# Reading an Antibody Interface on an Acyl Carrier Protein

Lys16 is the residue to look for first on this target. It is a positive charge on a helix, set in a surface that is otherwise rich in acid: Glu5, Glu8, Glu9, Glu15, Glu41 and Asp44 all lie within the site, with a second lysine, Lys52, further along. The target is an acyl carrier protein from the Patescibacteria group, a member of the family that carries growing acyl chains in fatty acid synthesis.

Target sequence: MTDTEILEEIKAIIEKQFGIEHENIEEDMELDQDLNITDLEIDDLISAIEYKYDIKIPEEKAADLVKVSDLVAYVYENINKTI

The binder is an antibody Fv with a heavy chain (HC) and a light chain (LC). Its residues are numbered sequentially along each chain.

Starting design: VH: EVQLQESGPSLVKPSQTLSLTCSVTGDSRRVHYWSWIRKFPGNKLEYMGYINQRGITAYHPSLKSRISITRDTSKNQYYLQLNSVTTEDTATYYCASTNLGVWGAGTTVTVSS VL: DIVLTQSPATLSVTPGDSVSLSCRASQSVSTDLHWYQQKSHESPRLLIKYASRLMSGIPSRFSGSGSGTDFTLSINSVETEDFGMYFCQQDYNLILTFGGGTKLEIK

In the starting model, HC Tyr33, HC Tyr50 and LC Leu94 all rested against target Lys16. HC Asn52 hydrogen-bonded to the backbone of target Lys16 and Gln17. HC Arg54 formed a salt bridge with target Glu41, and LC Asp32 formed one with target Lys52. Structures and outcomes alike were computed with a prediction model; nothing was measured in the lab. Each trial below was built on the working design, meaning the best one so far.

## Trial 1: HC Q53L with LC L94Y

What HC Q53L and LC L94Y did together, basically, was leave predicted binding about as it was, so the starting design stayed the working design. HC Gln53 had touched target Phe18 and hydrogen-bonded to target Asp44; Leu53 kept only a nonpolar contact with Asp44. LC Leu94 had lain against target Glu15 and Lys16, and Tyr94 kept just Glu15. The lost contacts were probably worth little, though a pair of changes could also hide opposite effects.

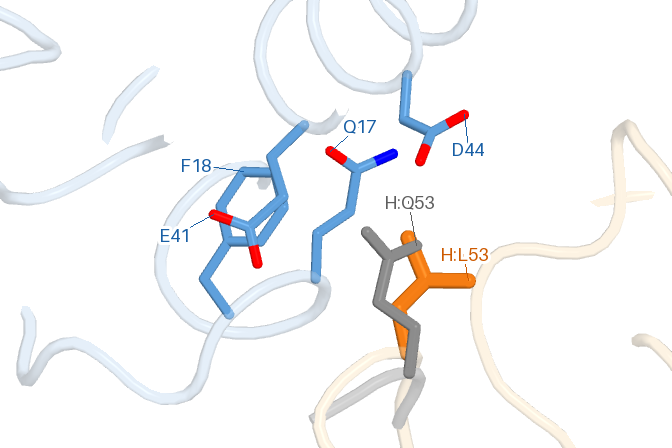
HC Q53L, with the old side chain in gray, the new one in orange and target residues Gln17, Phe18, Glu41 and Asp44 in blue. Only one of the repeated predictions is pictured each time, with dashes for its possible hydrogen bonds; a bond that most other predictions lack is treated as absent in the text.

## Trial 2: LC Y50K

Introducing LC Y50K was predicted to lower binding to the target by a large margin, and the working design was unchanged. LC Tyr50 had rested against target Tyr51 and Lys52. The model could not place the lysine variant with confidence, so there were no new contacts to read. A likely reason is charge: the change put a positive side chain where the old one had sat beside target Lys52.

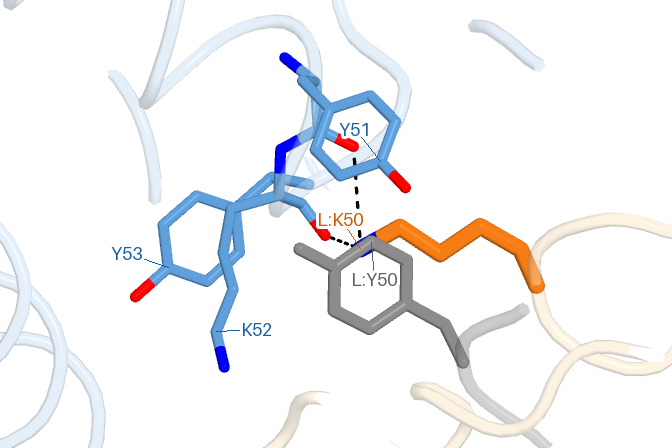
LC Y50K beside target residues Tyr51, Lys52 and Tyr53.

## Trial 3: LC L94K

Predicted affinity for the LC L94K variant went down, and steeply. The change was not kept. LC Leu94 had made contact with target Glu15 and Lys16, and once again the variant gave no reliable pose. Glu15 might have welcomed a lysine, but Lys16 would have repelled it, and that repulsion is a plausible part of the loss.

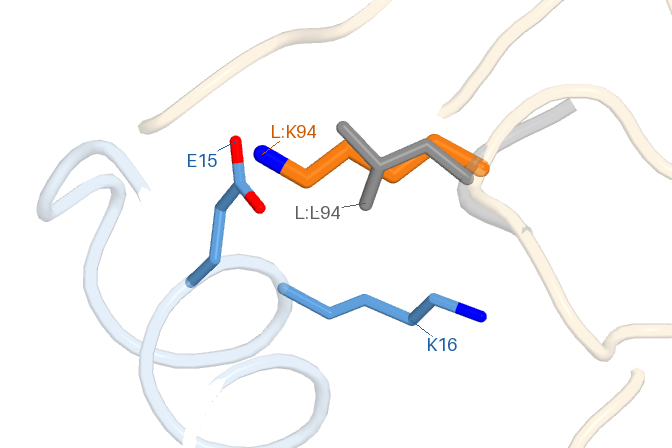
LC L94K, laid onto the earlier design's pose, near target residues Glu15 and Lys16.

## Trial 4: HC Y33F with HC Y50F

By the model's reckoning, the variant with HC Y33F and HC Y50F was a weaker binder than the working design, which therefore stood. Both tyrosines had lain against target Lys16. Phe33 still did, and reached target Gln17 as well, whereas Phe50 kept only a marginal contact with Lys16. HC His32 and HC Asn52 also lost their packing against Gln17. Each change removed one hydroxyl, and the polar character lost with it may have mattered, but this trial cannot say at which position.

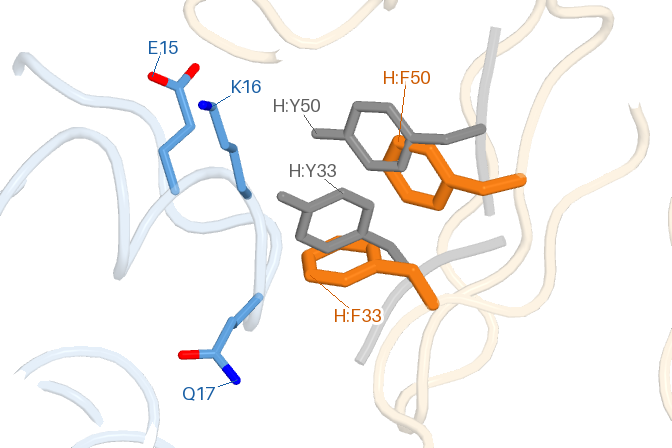
HC Y33F and HC Y50F near target residues Glu15, Lys16 and Gln17.

## Trial 5: HC Y50W

Effect on predicted affinity, HC Y50W: strongly detrimental. The working design was still the starting one. HC Tyr50 had rested on target Lys16, and the tryptophan variant could not be docked with confidence. Tryptophan is aromatic too, but bulkier, so a lack of room is a reasonable guess.

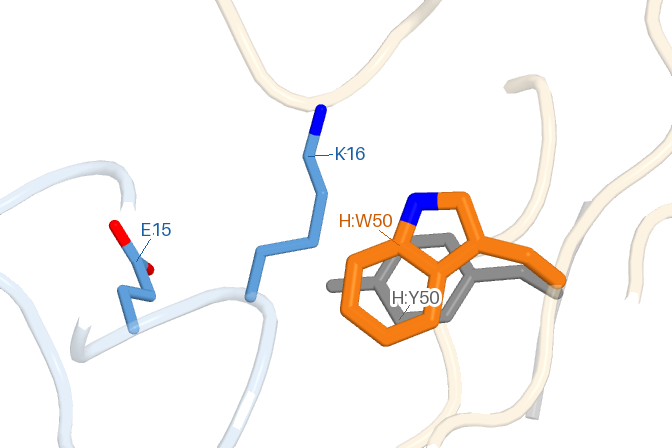
HC Y50W, laid onto the earlier design's pose, near target residues Glu15 and Lys16.

## Trial 6: HC N99D with LC Y50V

Relative to the working design, the variant with HC N99D and LC Y50V was predicted to bind better, and the pair was carried forward. HC residue 99 was only marginally in contact with target Tyr51, before and after. LC Val50 gave up Tyr51 but kept its contact with target Lys52. Elsewhere, the backbone of HC Leu100 gained a hydrogen bond to Tyr51, LC Ser30 settled against target Glu9 and LC Thr31 against target Met1. Some contacts went as well, including the HC Gln53 hydrogen bond to target Asp44. The small, uncharged valine may have suited the spot beside Lys52, but the two changes were not separated.

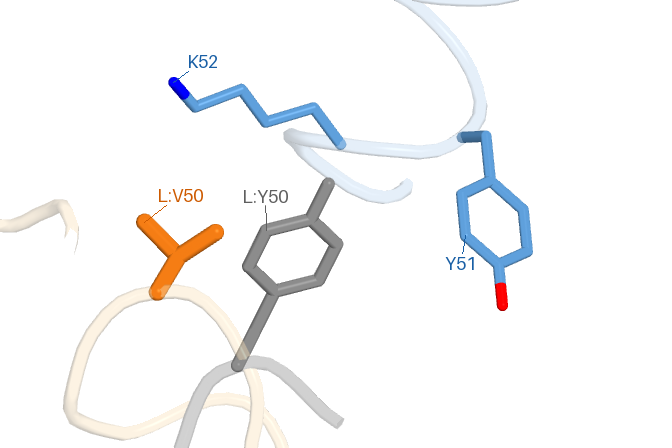
LC Y50V beside target residues Tyr51 and Lys52.

## Trial 7: HC Y50W with HC R54W

What HC Y50W and HC R54W did, basically, was reduce predicted binding by a wide margin, so the working design from trial 6 remained. This time Trp50 was placed, and it lay against target Lys16 as Tyr50 had. HC Arg54 had formed a salt bridge with target Glu41 and hydrogen bonds to the backbone of target Phe18 and Asn36. Trp54 touched Phe18 and Glu41 and hydrogen-bonded to target Asp44, but it carried no charge to pair with Glu41. That loss may have contributed, alongside whatever Trp50 cost.

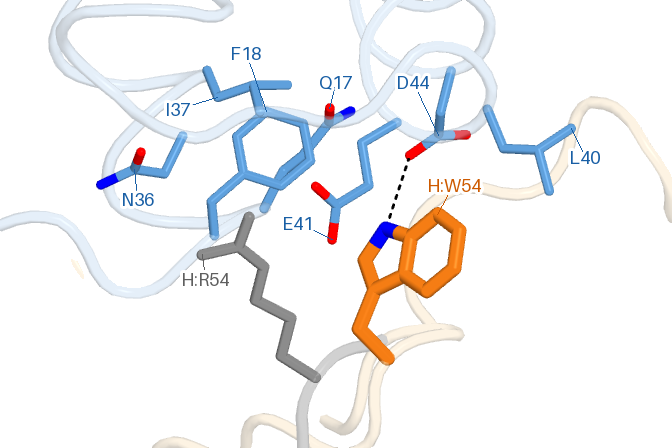
HC R54W among target residues Gln17, Phe18, Asn36, Ile37, Leu40, Glu41 and Asp44.

## Trial 8: HC Y33F with LC Y92F

Introducing HC Y33F and LC Y92F was predicted to leave binding to the target roughly intact, and the working design did not change. Phe33 stayed against target Lys16 just as HC Tyr33 had. LC Tyr92 had only grazed target Glu8 and Ala12, while Phe92 made a firmer contact with Glu8. Neither hydroxyl appeared to be essential here, unless one change masked the other.

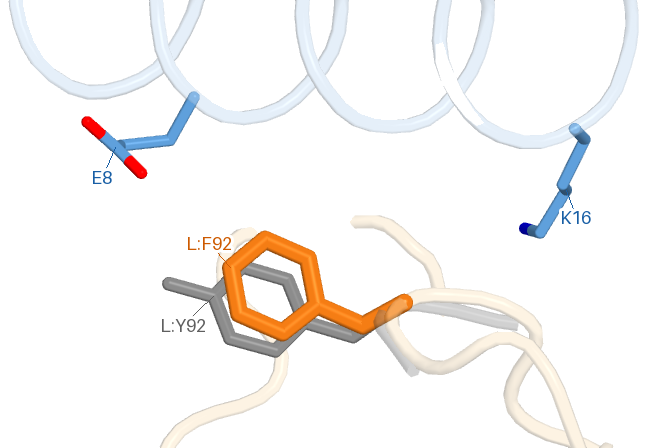
LC Y92F near target residues Glu8 and Lys16.

## Trial 9: HC Y50W with HC R54Y

Predicted affinity for the variant with HC Y50W and HC R54Y went down, and the working design held. Trp50 again lay against target Lys16. Tyr54 touched target Gln17, Phe18 and Glu41 and hydrogen-bonded to target Asp44, yet the salt bridge from HC Arg54 to Glu41 was gone. HC Tyr33 also lost its contact with Lys16. As in trial 7, the missing positive charge is a plausible cause, with Trp50 equally under suspicion.

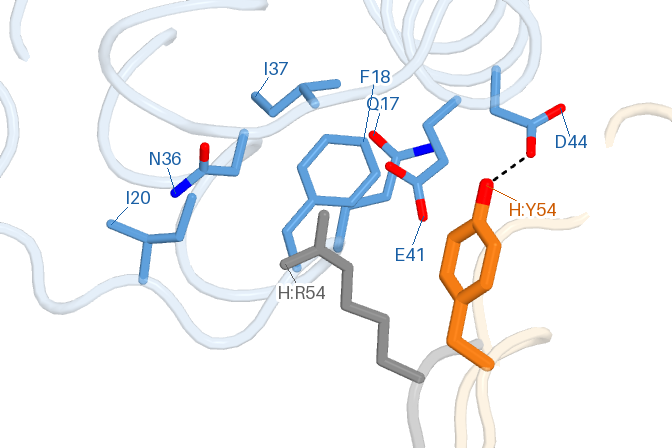
HC R54Y among target residues Gln17, Phe18, Ile20, Asn36, Ile37, Glu41 and Asp44.

## Trial 10: HC L100N with LC V50N

By the model's reckoning, the variant with HC L100N and LC V50N was a weaker binder than the working design, and it was dropped. The backbone of HC residue 100 kept its hydrogen bond to target Tyr51, but Asn100 lost the nonpolar contact Leu100 had made there. LC Val50 had rested on target Lys52; Asn50 hydrogen-bonded to that residue's backbone instead. LC Ser30 and LC Thr31 also lost contacts with target Glu9 and Met1. Swapping nonpolar side chains for polar ones may have cost more than the new hydrogen bond returned.

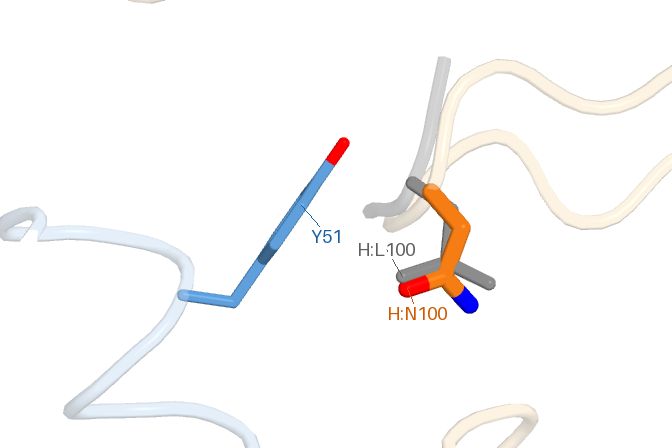
HC L100N beside target residue Tyr51.

## Trial 11: LC N93G

Effect on predicted affinity, LC N93G: beneficial, and the change joined the working design. LC Asn93 had made only slight contact with target Lys16. With glycine there, the backbone of residue 93 hydrogen-bonded to Lys16. LC Leu96 came to rest on Lys16 while LC Leu94 let go of it. Glycine has no side chain and a more flexible backbone, which probably helped this stretch of the loop come close.

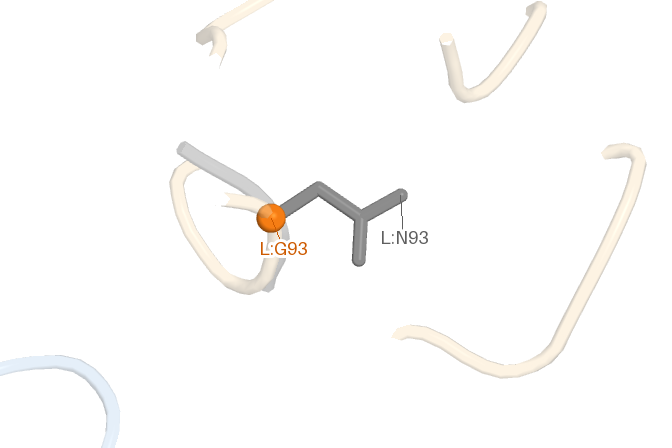
LC N93G, with no target residue close enough to be drawn.

## Trial 12: HC A58V with LC Y92L

Relative to the working design, the variant with HC A58V and LC Y92L was predicted to bind better, and both changes were kept. HC residue 58 had no steady contact with the target, before or after. LC Tyr92 had lain against target Glu8, and Leu92 touched both Glu8 and Glu9. That broader contact is the only visible clue, and it does not settle which change was responsible.

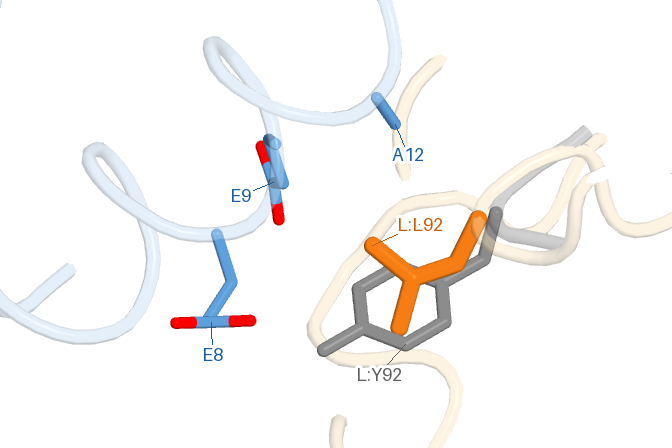
LC Y92L near target residues Glu8, Glu9 and Ala12.

## Trial 13: HC R54E with LC L96Y

What HC R54E and LC L96Y did, basically, was reduce predicted binding, so the design from trial 12 stayed in place. HC Arg54 gave up its salt bridge with target Glu41, and Glu54 put a like charge near that same residue. LC Tyr96 kept the contact with target Lys16 that Leu96 had made. Repulsion between the two glutamates is the likelier explanation, though the changes were made together.

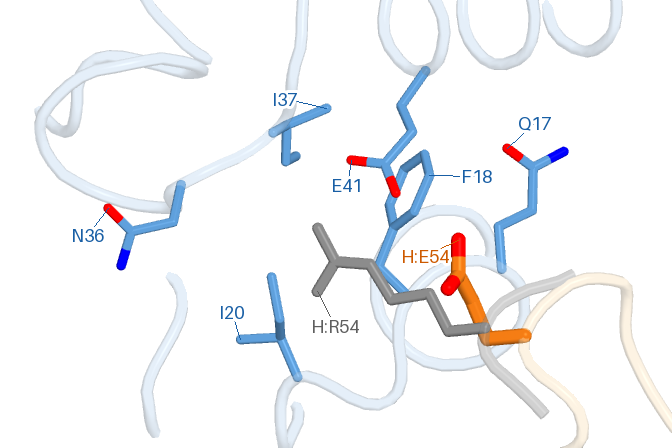
HC R54E among target residues Gln17, Phe18, Ile20, Asn36, Ile37 and Glu41.

## Trial 14: LC D32N with LC R53K

Introducing LC D32N and LC R53K was predicted to leave binding to the target about the same, and the working design was kept. LC Asp32 had paired with target Lys52 while sitting uncomfortably near target Glu9. Asn32 replaced the salt bridge with a hydrogen bond to Lys52 and removed the like charge, which may roughly balance. LC Arg53 had bridged to target Asp54 and hydrogen-bonded to the backbone of target Tyr53 and Ile79; Lys53 kept only its contact with Tyr53.

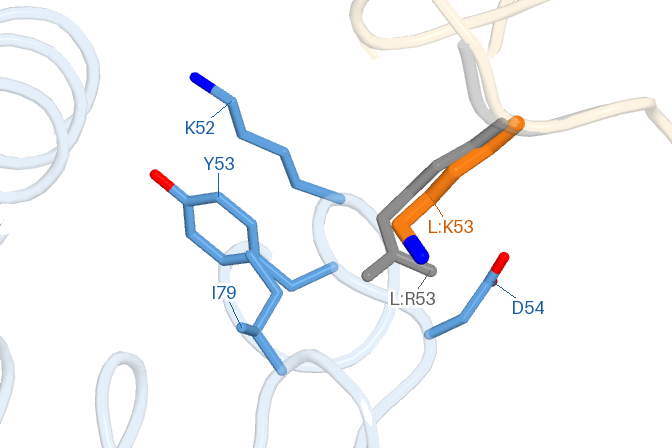
LC R53K near target residues Lys52, Tyr53, Asp54 and Ile79.

## Trial 15: HC D99S with LC R53K

Predicted affinity for the variant with HC D99S and LC R53K stayed about the same, and nothing was carried forward. HC Ser99, like Asp99, made only a glancing contact with target Tyr51. LC Lys53 again kept Tyr53 and lost the salt bridge and backbone hydrogen bonds of Arg53. The contacts do not explain why that loss cost so little.

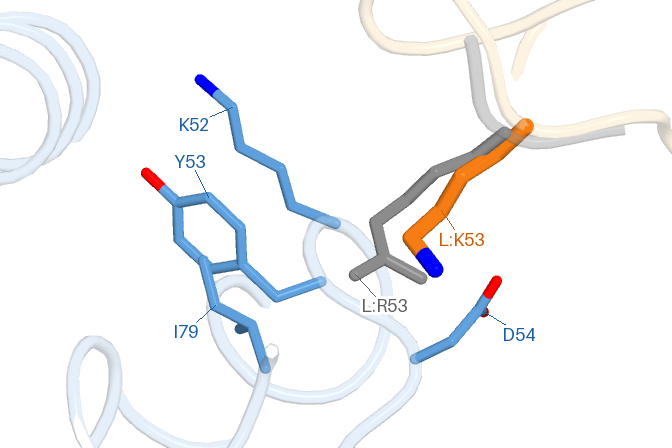
LC R53K, here paired with HC D99S, near target residues Lys52, Tyr53, Asp54 and Ile79.

## Trial 16: LC S30N

By the model's reckoning, the LC S30N variant was about as good a binder as the working design, which was left alone. LC Ser30 had hydrogen-bonded to target Glu9 and rested against it. Asn30 still touched Glu9, reached target Glu5 too, and hydrogen-bonded to the Glu5 backbone instead. One polar contact seems to have replaced another.

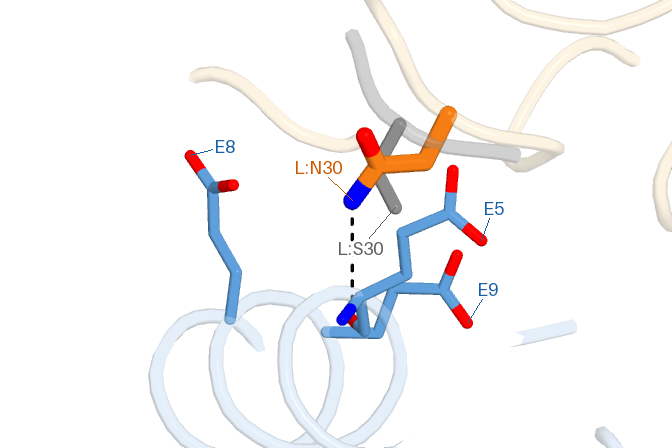
LC S30N near target residues Glu5, Glu8 and Glu9.

## Trial 17: HC Y33L with LC R53N

Effect on predicted affinity, HC Y33L with LC R53N: none to speak of, and the working design stood. HC Leu33 rested on target Lys16 as Tyr33 had. LC Asn53 made only slight contact with target Lys52 and Asp54, losing the rest of what Arg53 had held. LC Leu92 exchanged its contact with target Glu8 for a backbone hydrogen bond to Lys16.

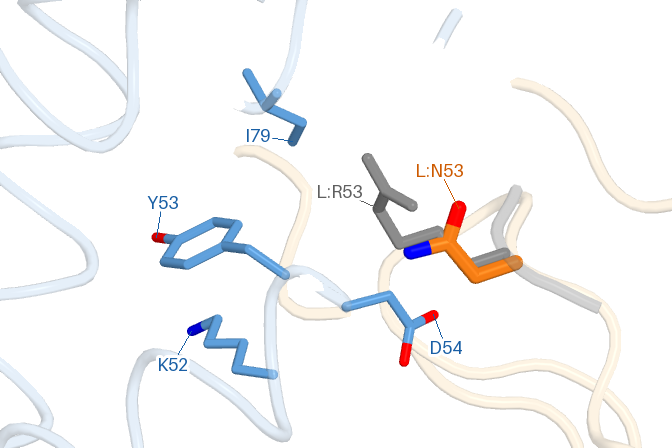
LC R53N near target residues Lys52, Tyr53, Asp54 and Ile79.

## The design that came out ahead

The best design overall was the one reached in trial 12, carrying HC N99D, HC A58V, LC Y50V, LC Y92L and LC N93G. It was predicted to bind far better than the starting design, with a confident modelled interface.

Final design: VH: EVQLQESGPSLVKPSQTLSLTCSVTGDSRRVHYWSWIRKFPGNKLEYMGYINQRGITVYHPSLKSRISITRDTSKNQYYLQLNSVTTEDTATYYCASTDLGVWGAGTTVTVSS VL: DIVLTQSPATLSVTPGDSVSLSCRASQSVSTDLHWYQQKSHESPRLLIKVASRLMSGIPSRFSGSGSGTDFTLSINSVETEDFGMYFCQQDLGLILTFGGGTKLEIK

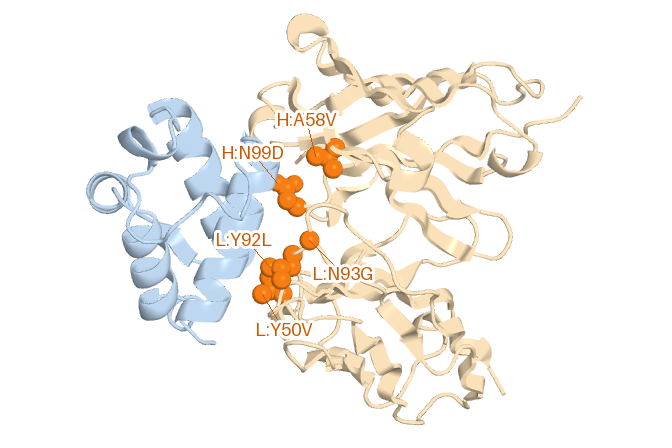
The whole final complex, with the target in pale blue, the binder in pale orange and the side chains that differ from the start shown as orange spheres.

## What this target wants from a binder

Around target Lys16, the predictions favor uncharged side chains and close backbone contact. HC 50 did best as tyrosine: tryptophan failed alone, and every pair containing a change there fell short. HC 33 was more tolerant, with phenylalanine and leucine both able to rest on Lys16. Glycine at LC 93 was the one predicted improvement isolated as a single change. Lysine at LC 94 is best avoided.

Near target Glu41, the predictions favor keeping arginine at HC 54. Tryptophan, tyrosine and glutamate all came with predicted losses, though always alongside another change.

Beside target Lys52, LC 50 seems to want a small nonpolar residue such as valine. Lysine there was strongly disfavored, and asparagine fell back, though with a partner change. Leucine at LC 92, facing target Glu8 and Glu9, looks favorable on similar terms.

LC 53 teaches caution: arginine made a salt bridge and several hydrogen bonds, yet variants with lysine or asparagine there, each with a partner change, were predicted to do about as well. A rich set of modelled contacts does not prove that a position matters.